# Pairing a minibinder with a strand of an AMP-binding protein

A histidine sits in the middle of this site, on a strand whose backbone is open to hydrogen bonding, with hydrophobic side chains and a helix nearby. The target is an AMP-binding protein from Enterobacteriaceae, possibly a single domain of it. Every structure and binding effect described here was predicted by a model, and none is an experimental result.

Target sequence: DPRTSARLIQRHRVSVVHFVPSMLNLFVEYLEMKQDPRLTASLRLVFSSGEKLTVHSVARFYQSVAQGDLINLYGPTEAAIDVSH

Starting minibinder, 72 residues: QRRLFINFGGPPPSEEEREKFKEYIGDPNIVIVSISPETLTIIYPDGTEETVPLSELSEDELDQKLIDALRQ

Here is the predicted structure of the unmutated complex.
């Protein structure tokens, strides 16, 4: 539930989160609908793993989240130092 | 001071994944909270795990769990 995710992030000033790609897409769609930057003001790192993110999804993320880096961890056995694009 | 890492919708991260998160974040003092549809799992910096069915927690109790985890 993306509403619950946004509530927890804002309420607890969460700086680091992880979403599987399908959940990330729903979260970004929710942010696009609410257009309230306070919901994600605390975010610094957003991890996503399990499958490759599309260029479209990455673009939507950066258009909706004012600050914070999206880190895509593609596969659990990726290299230790750089696991996303 | 501990940092809160919330994992939404997926299973709790493996030990290998947790070590990668700590390295990427640059801070080993993190509390990992995994919220699945049925359970809340809290993993403390020392590796201790706590799992609670979400059906047993009100919204306020969930908030209090996260607050308490940060203060330990």
């Amino acid at each position: 539930d993306p509403r619950t995710s946004a509530r927890l992030i804002q309420r607890h000033r969460v700086s680091v989160v992880h979403f599987v790609p399908s959940m990330l897409n729903l979260f970004v769609e929710y942010l696009e609908m609410k257009q309230d930057p306070r919901l994600t003001a605390s975010l610094r790192l957003v991890f996503s793993s399990g499958e490759k993110l599309t260029v479209h999804s990455v673009a939507r993320f950066y258009q909706s989240v004012a600050q914070g880096d999206l880190i895509n961890l593609y596969g659990p056995t990726e290299a230790a130092i750089d696991v996303s694009h | 001071q501990r940092r809160l890492f919330i994992n939404f919708g997926g299973p709790p991260p493996s030990e290998e994944e947790r070590e990668k998160f700590k390295e990427y974040i640059g801070d080993p003092n993190i509390v990992i909270v995994s919220i699945s549809p049925e359970t809340l799992t809290i993993i403390y910096p020392d590796g201790t795990e706590e799992t609670v069915p979400l059906s047993e927690l009100s919204e306020d109790e969930l908030d209090q769990k996260l607050i308490d985890a940060l203060r330990q």

The histidine is target H18. The binder's first strand paired with it and V16 through the backbone of binder I6 and F8. The binder's first helix covered target F47, I71 and L73, while its second lay against target R7, L8 and H12. Each trial was compared with the parent sequence, the best design up to that point. All changes were in the binder.

## The paired strand and its flanking helices

Trial 1 made F5Y+N7I+F8H+G26P. F5 had rested on target V16, H18 and F47, N7 had hydrogen-bonded to H18, and F8 had nestled among S5, I9, V17 and F19. G26 had no lasting contact. The variant underperformed in silico. Binder I7 took over the backbone pairing from I6, Y5 moved to target H12 and V14, and H8 met only H18. The strand seems to have slipped out of register, that is, shifted along its partner.

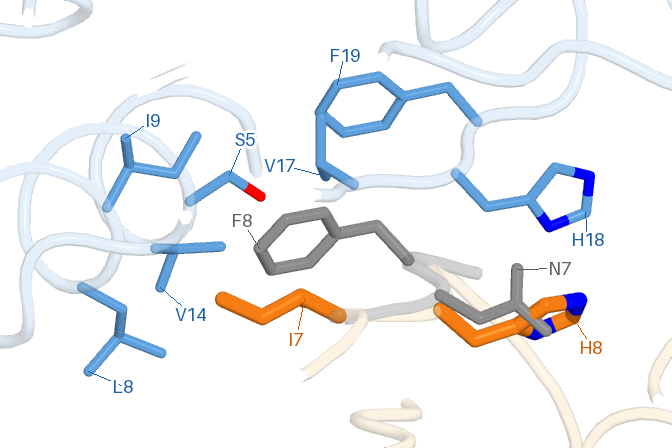
F8H and N7I near target I9, V17, H18 and F19, with old side chains gray, new ones orange and target residues blue. The close-ups each come from a single predicted structure, whose polar contacts are dashed; the text counts only contacts that most of the models share.

In trial 2, Y24G+D63T replaced a tyrosine lying on target F47 and I71 and an aspartate that bonded to target R7 and H12. Predicted binding was far weaker, and no reliable binding geometry emerged. Glycine offers no side chain for packing and threonine no charge for a salt bridge, so both helices may have lost their hold.

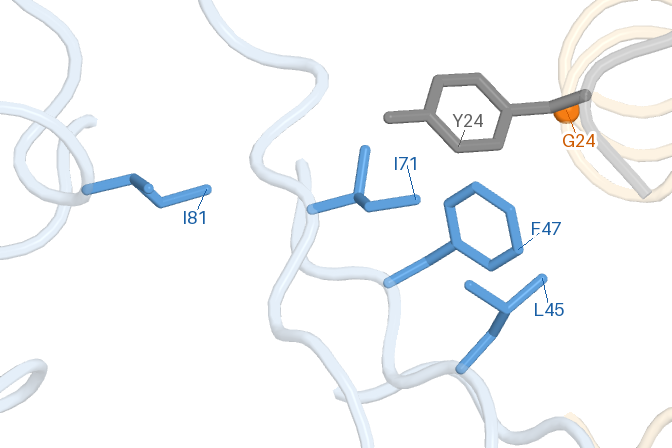
Y24G beside target L45, F47 and I71.

Trial 3 applied just F5Y+F8H, at the rings facing target V16, H18 and F47 and the pocket around I9 and F19. The modelled interaction got much weaker. Both new side chains merely grazed the target, and binder I6 lost its backbone bond to V16. More polar rings probably suited these largely hydrophobic surfaces poorly.

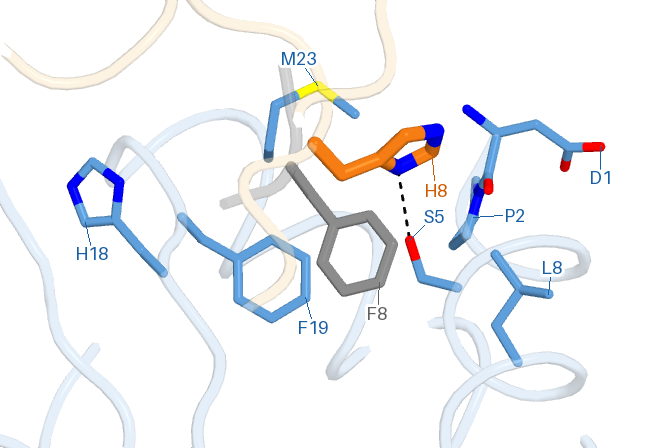
F8H with target S5, H18, F19 and M23.

Trial 4, F5L+E59D, altered the same ring over target V16, H18 and F47, plus a glutamate salt-bridged to target R7. It outperformed the start in silico and became the parent sequence. L5 kept V16 and F47, while D59 touched R7 without the bridge. Binder F21 now reached H18, K20 reached L73, and E17 hydrogen-bonded to S49. The smaller leucine may have let the first helix settle closer, although neither change was tested alone.

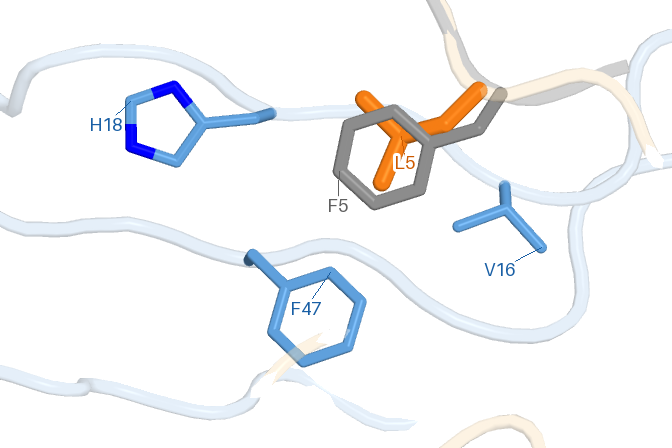
F5L against target V16, H18 and F47.

Trial 5 combined L4I+L5R+F8M+L66F. L4 had brushed target V14 and V16, L5 had covered V16 and F47, F8 had filled its pocket, and L66 had leaned on H12. The design was predicted to bind far more weakly, with no dependable placement on the target. A charge on a hydrophobic patch and the loss of the pocket's ring are both plausible causes.

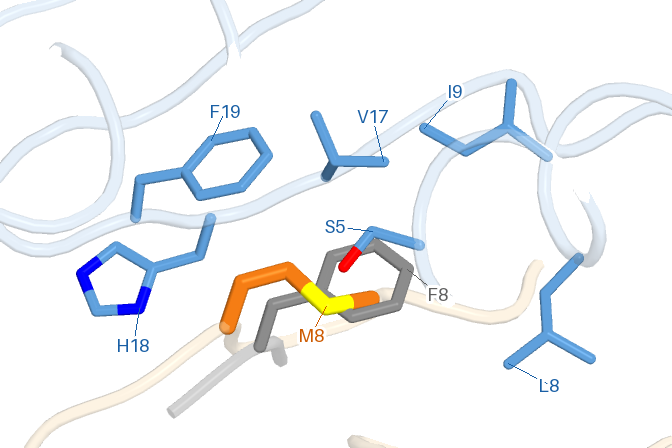
F8M among target S5, I9, V17 and F19.

For trial 6, I6V+D63E shortened the strand residue on target V14 and lengthened the acid facing R7 and H12. The modelled interaction weakened. V6 preserved the pairing and E63 added a salt bridge to target R11, but binder L66 left H12. The lost packing may have outweighed the extra charge pair.

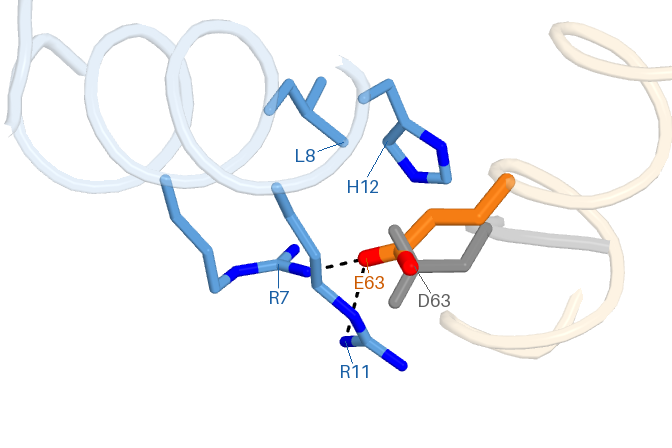
D63E alongside target R7, L8, R11 and H12.

Trial 7 introduced L4I+F8L+L62S+D63E. Besides the lightly engaged L4 and the pocket residue F8, it replaced L62, which lay on target L8, and D63, the partner of R7 and H12. It underperformed badly in silico and yielded no trustworthy complex. Trimming hydrophobic side chains on both strand and helix probably removed too much packing.

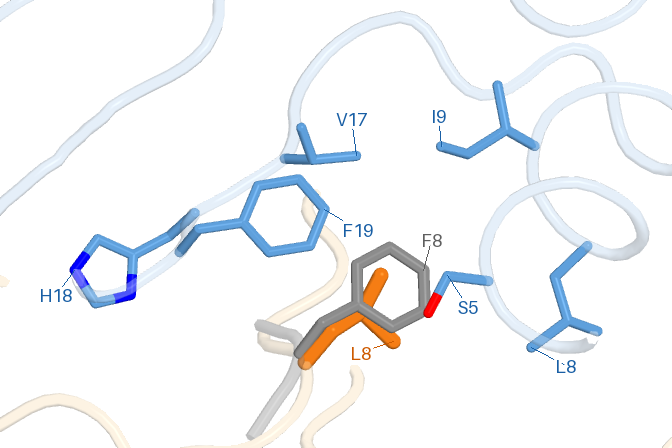
F8L among target S5, I9, V17 and F19.

## Around target H18 and F47

Trial 8 was N7I+Y24L, exchanging the asparagine bonded to target H18 and the tyrosine over F47 and I71. Weaker binding was predicted. The binder shifted: I7 paired with target V16 and H18, L5 moved to H12 and V14, and L24 hardly reached F47 and L73. As in trial 1, isoleucine at position 7 appeared to invite a competing register.

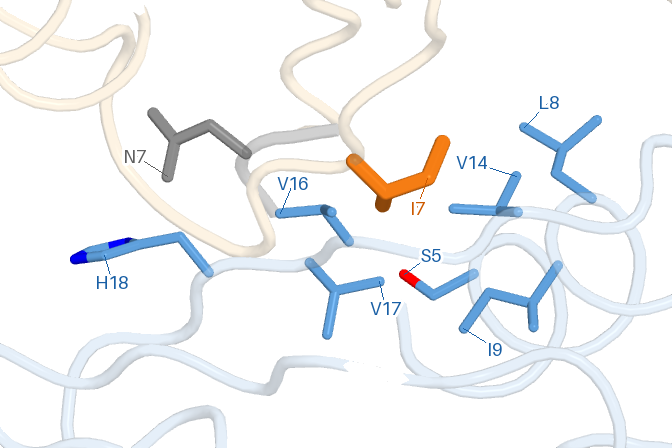
N7I next to target L8, V14, V16, V17 and H18.

In trial 9, I6D+Y24N changed the paired strand residue on target V14 and, again, the tyrosine over F47 and I71. The modelled interaction became far weaker. N24 retained those neighbours, but the binder moved and D6 hydrogen-bonded to H18 in place of the old pairing. Binder L5 lost V16 and F47, and F8 lost I9. Aspartate favors strands poorly and may have been avoiding the hydrophobic V14.

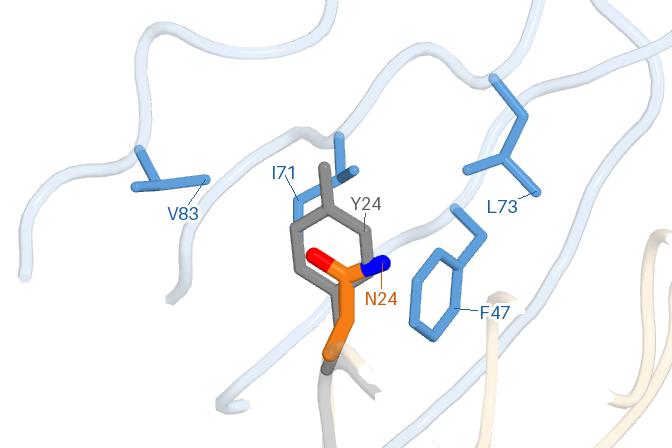
Y24N near target F47, I71 and L73.

Trial 10 tested L5M+F21I. The leucine had touched target V16 and F47, and the phenylalanine H18, F47 and L73. This pair underperformed the parent sequence in silico. M5 left F47 for V17 and H18, while I21 no longer reached H18. Leucine and an aromatic ring may simply fit together better here.

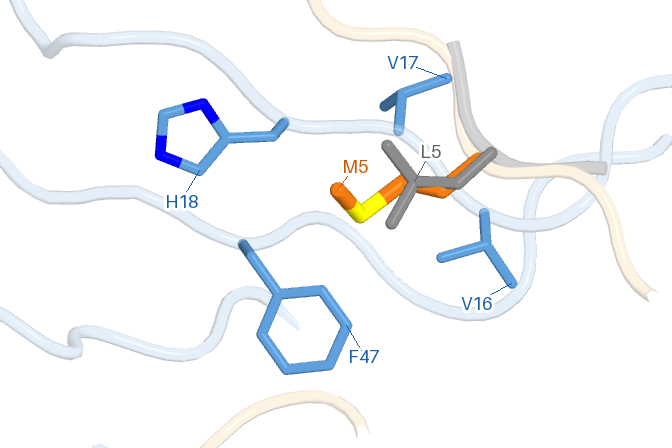
L5M with target V16, V17, H18 and F47.

Trial 11 made K20R+P28K, at a lysine resting on target L73 and a loop proline with no persistent contact. The variant was predicted to bind more tightly, and both changes passed into the parent sequence. R20 kept L73 and hydrogen-bonded to the backbone of target E78, while K28 stayed clear of the target. The new bond may have helped, but so might an indirect effect of the loop.

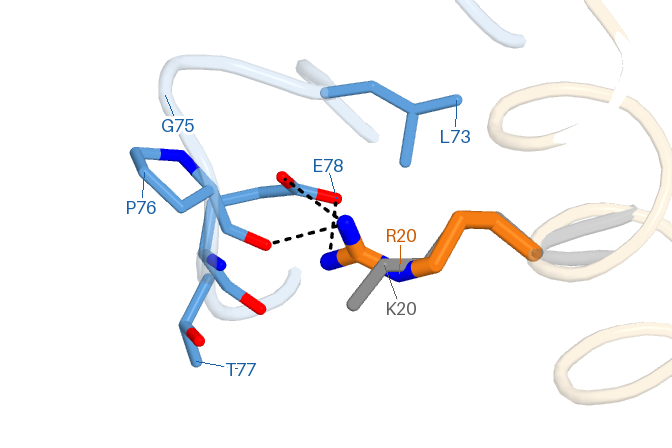
K20R beside target L73 and E78.

With F21Y+Y24K, trial 12 changed the rings covering target H18, F47 and L73, and F47, I71 and L73, respectively. Predicted binding was essentially unchanged, and the parent sequence stayed. Y21 hydrogen-bonded to H18 as binder N7 lost that bond, perhaps an even trade. K24 lay on F47 and I71 and bonded to the backbone of target G75, suggesting that lysine's long hydrocarbon stem can stand in for a ring.

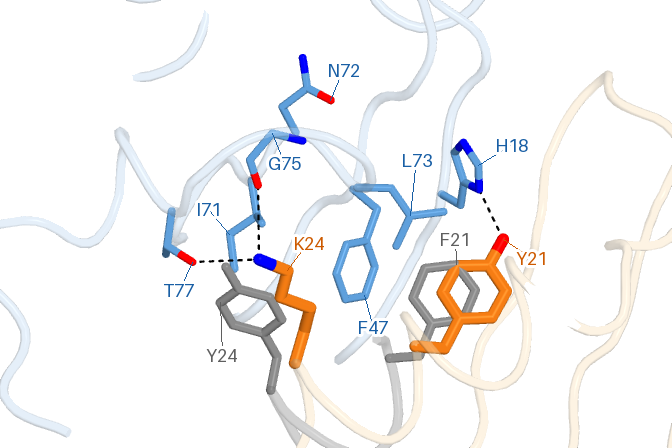
F21Y and Y24K around target H18, F47, I71 and G75.

Trial 13, R20K+F21Y+Y24K+L70Q, repeated those two changes, reverted the arginine that touched target L73 and E78, and replaced a leucine with no regular contact. The modelled interaction got stronger, making this the parent sequence. Y21 again bonded to H18 instead of N7, and K24 covered F47 and I71. K20 kept only L73, and Q70 skimmed H12. Comparison with trial 12 points to R20K, L70Q or both, though the contacts do not explain the gain.

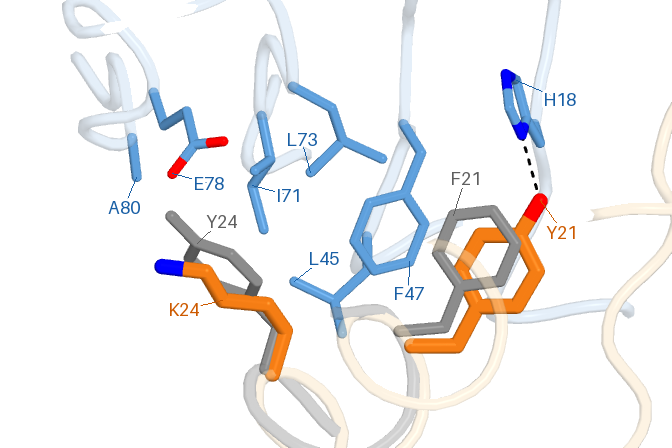
F21Y and Y24K with target H18, F47, I71 and L73.

## The F19 pocket and the target's R7–H12 helix

Trial 14, F8Y+I67F, enlarged the ring in the pocket of target S5, I9, V17 and F19, and the side chain on H12. It was predicted to bind more weakly. Y8 hydrogen-bonded to the backbone of S5 but lost I9 and V17, while F67 touched R11 and H12. The hydroxyl probably kept the ring from seating fully.

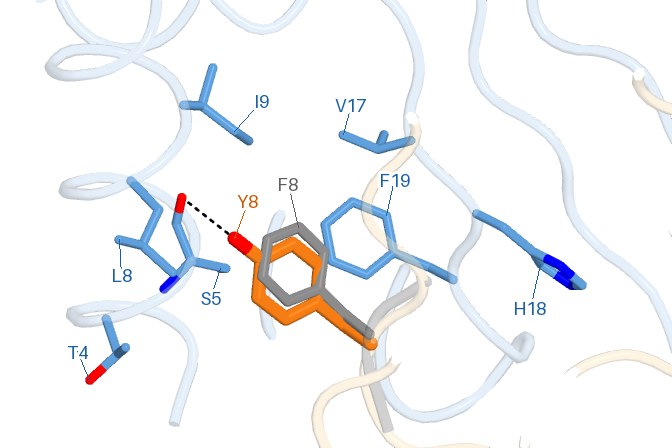
F8Y among target S5, I9, V17 and F19.

Trial 15 brought R3L+L4E+F8L+D59E. R3 and L4 had been in slight contact around target V14, S15 and V16, F8 had occupied the pocket, and D59 had touched R7. In silico it underperformed by a wide margin. E4 and E59 formed salt bridges to target R44 and R7, but binder L8 missed I9 and V17, and L62 and I67 came off the target helix. Exposed charge pairs apparently could not replace that packing.

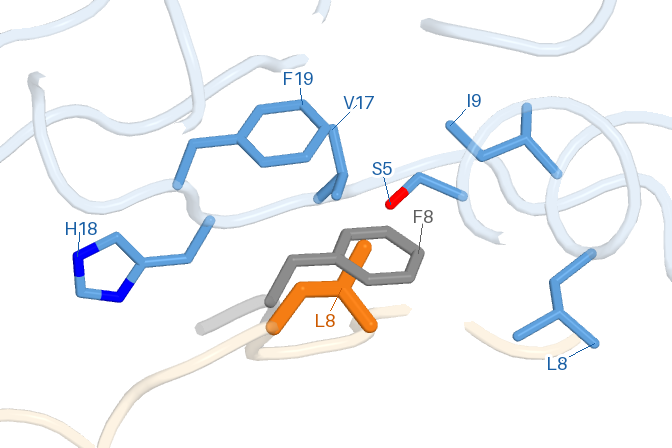
F8L near target S5, I9, V17 and F19.

Trial 16 used N7I+F8H, where the asparagine had lain against target H18 and the phenylalanine in its pocket. The modelled interaction weakened sharply. The binder shifted, with I7 pairing to target V16 and H18, H8 contacting only H18, and L5 losing V16 and F47. This again looked like a slipped register.

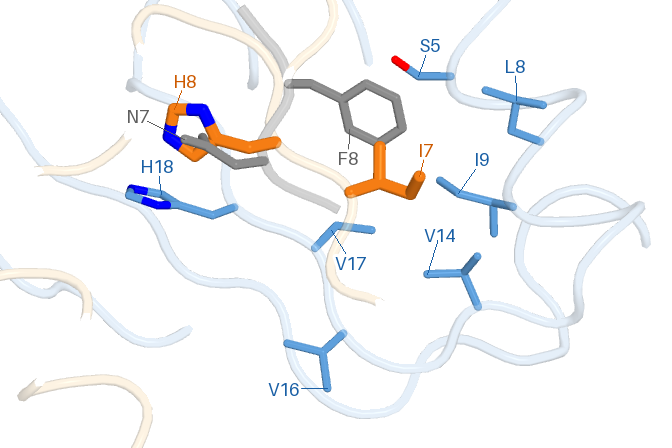
N7I and F8H along target V14, V16, V17 and H18.

In trial 17, D59N+L66N placed amides where an aspartate had touched target R7 and a leucine H12. Much weaker binding was predicted. Both contacts survived and N66 even hydrogen-bonded to H12, so the contacts alone do not account for the drop. Lost attraction to R7, or poorer hydrophobic packing and helix stability, might.

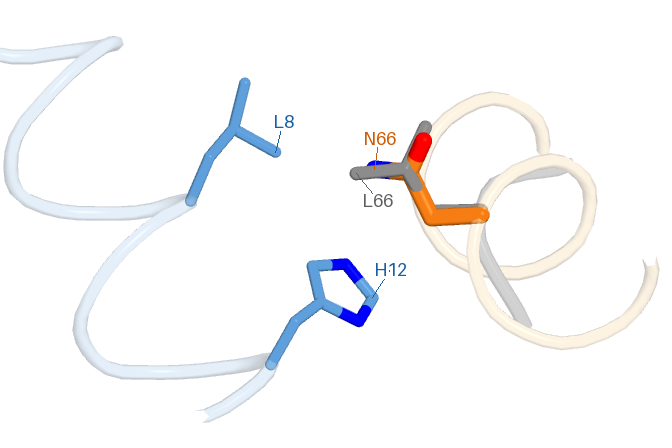
L66N beside target L8 and H12.

Trial 18 combined R3E+I6V+D59Y+D63F. R3 had grazed target S15 and V16, I6 had rested on V14, D59 on R7, and D63 had bonded to R7 and H12. The variant greatly underperformed in silico. V6 kept the pairing, E3 salt-bridged to target R44, and the new rings spread over the target helix. However, neither position now offered R7 a negative charge, a likely cost.

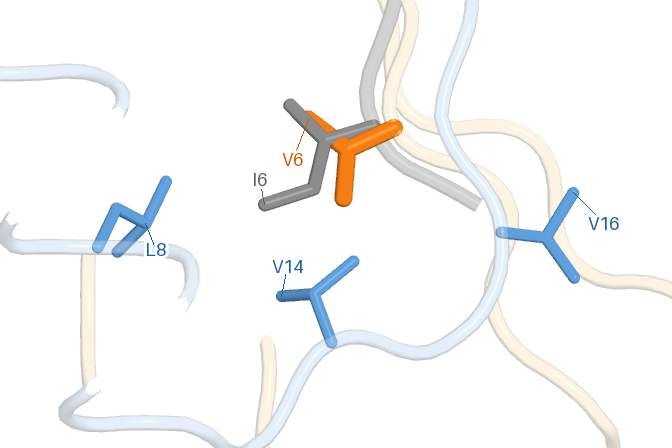
I6V near target L8, V14 and V16.

## The whole interface

The best design was that of trial 13, carrying F5L+F21Y+Y24K+P28K+E59D+L70Q relative to the start. It was predicted to bind far more tightly than the starting minibinder, with a confidently modelled interface.

Final sequence: QRRLLINFGGPPPSEEEREKYKEKIGDKNIVIVSISPETLTIIYPDGTEETVPLSELSDDELDQKLIDAQRQ

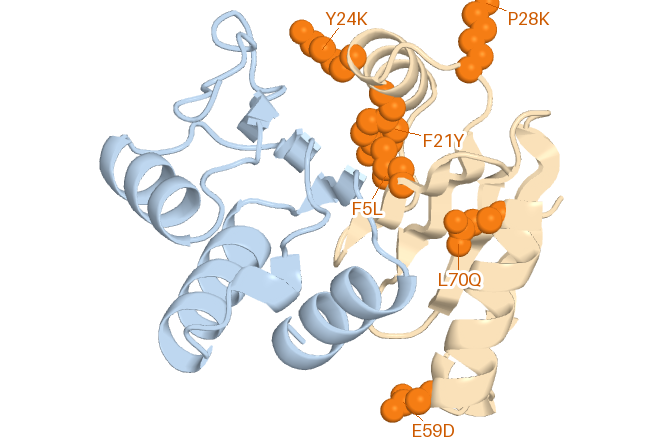
The final complex, with the target pale blue, the binder pale orange and side chains that differ from the start as orange spheres.

The predictions favor a binder strand held in register with target V16 and H18: leucine at position 5 over V16 and F47, isoleucine at 6 on V14, and phenylalanine at 8 among S5, I9, V17 and F19. Every variant replacing F8 fared worse, although each carried other changes too. Isoleucine at 7 and aspartate at 6 accompanied disrupted pairing and are best avoided.

On the binder's first helix, they favor an aromatic ring at 21 over target H18 and F47, a long side chain such as tyrosine or lysine at 24 across F47 and I71, and lysine or arginine at 20 on L73. On the second, they favor aspartates at 59 and 63 facing target R7, with aliphatic residues at 62, 66 and 67 against L8 and H12. They disfavor removing those acids or trading hydrophobic packing for extra hydrogen bonds and salt bridges.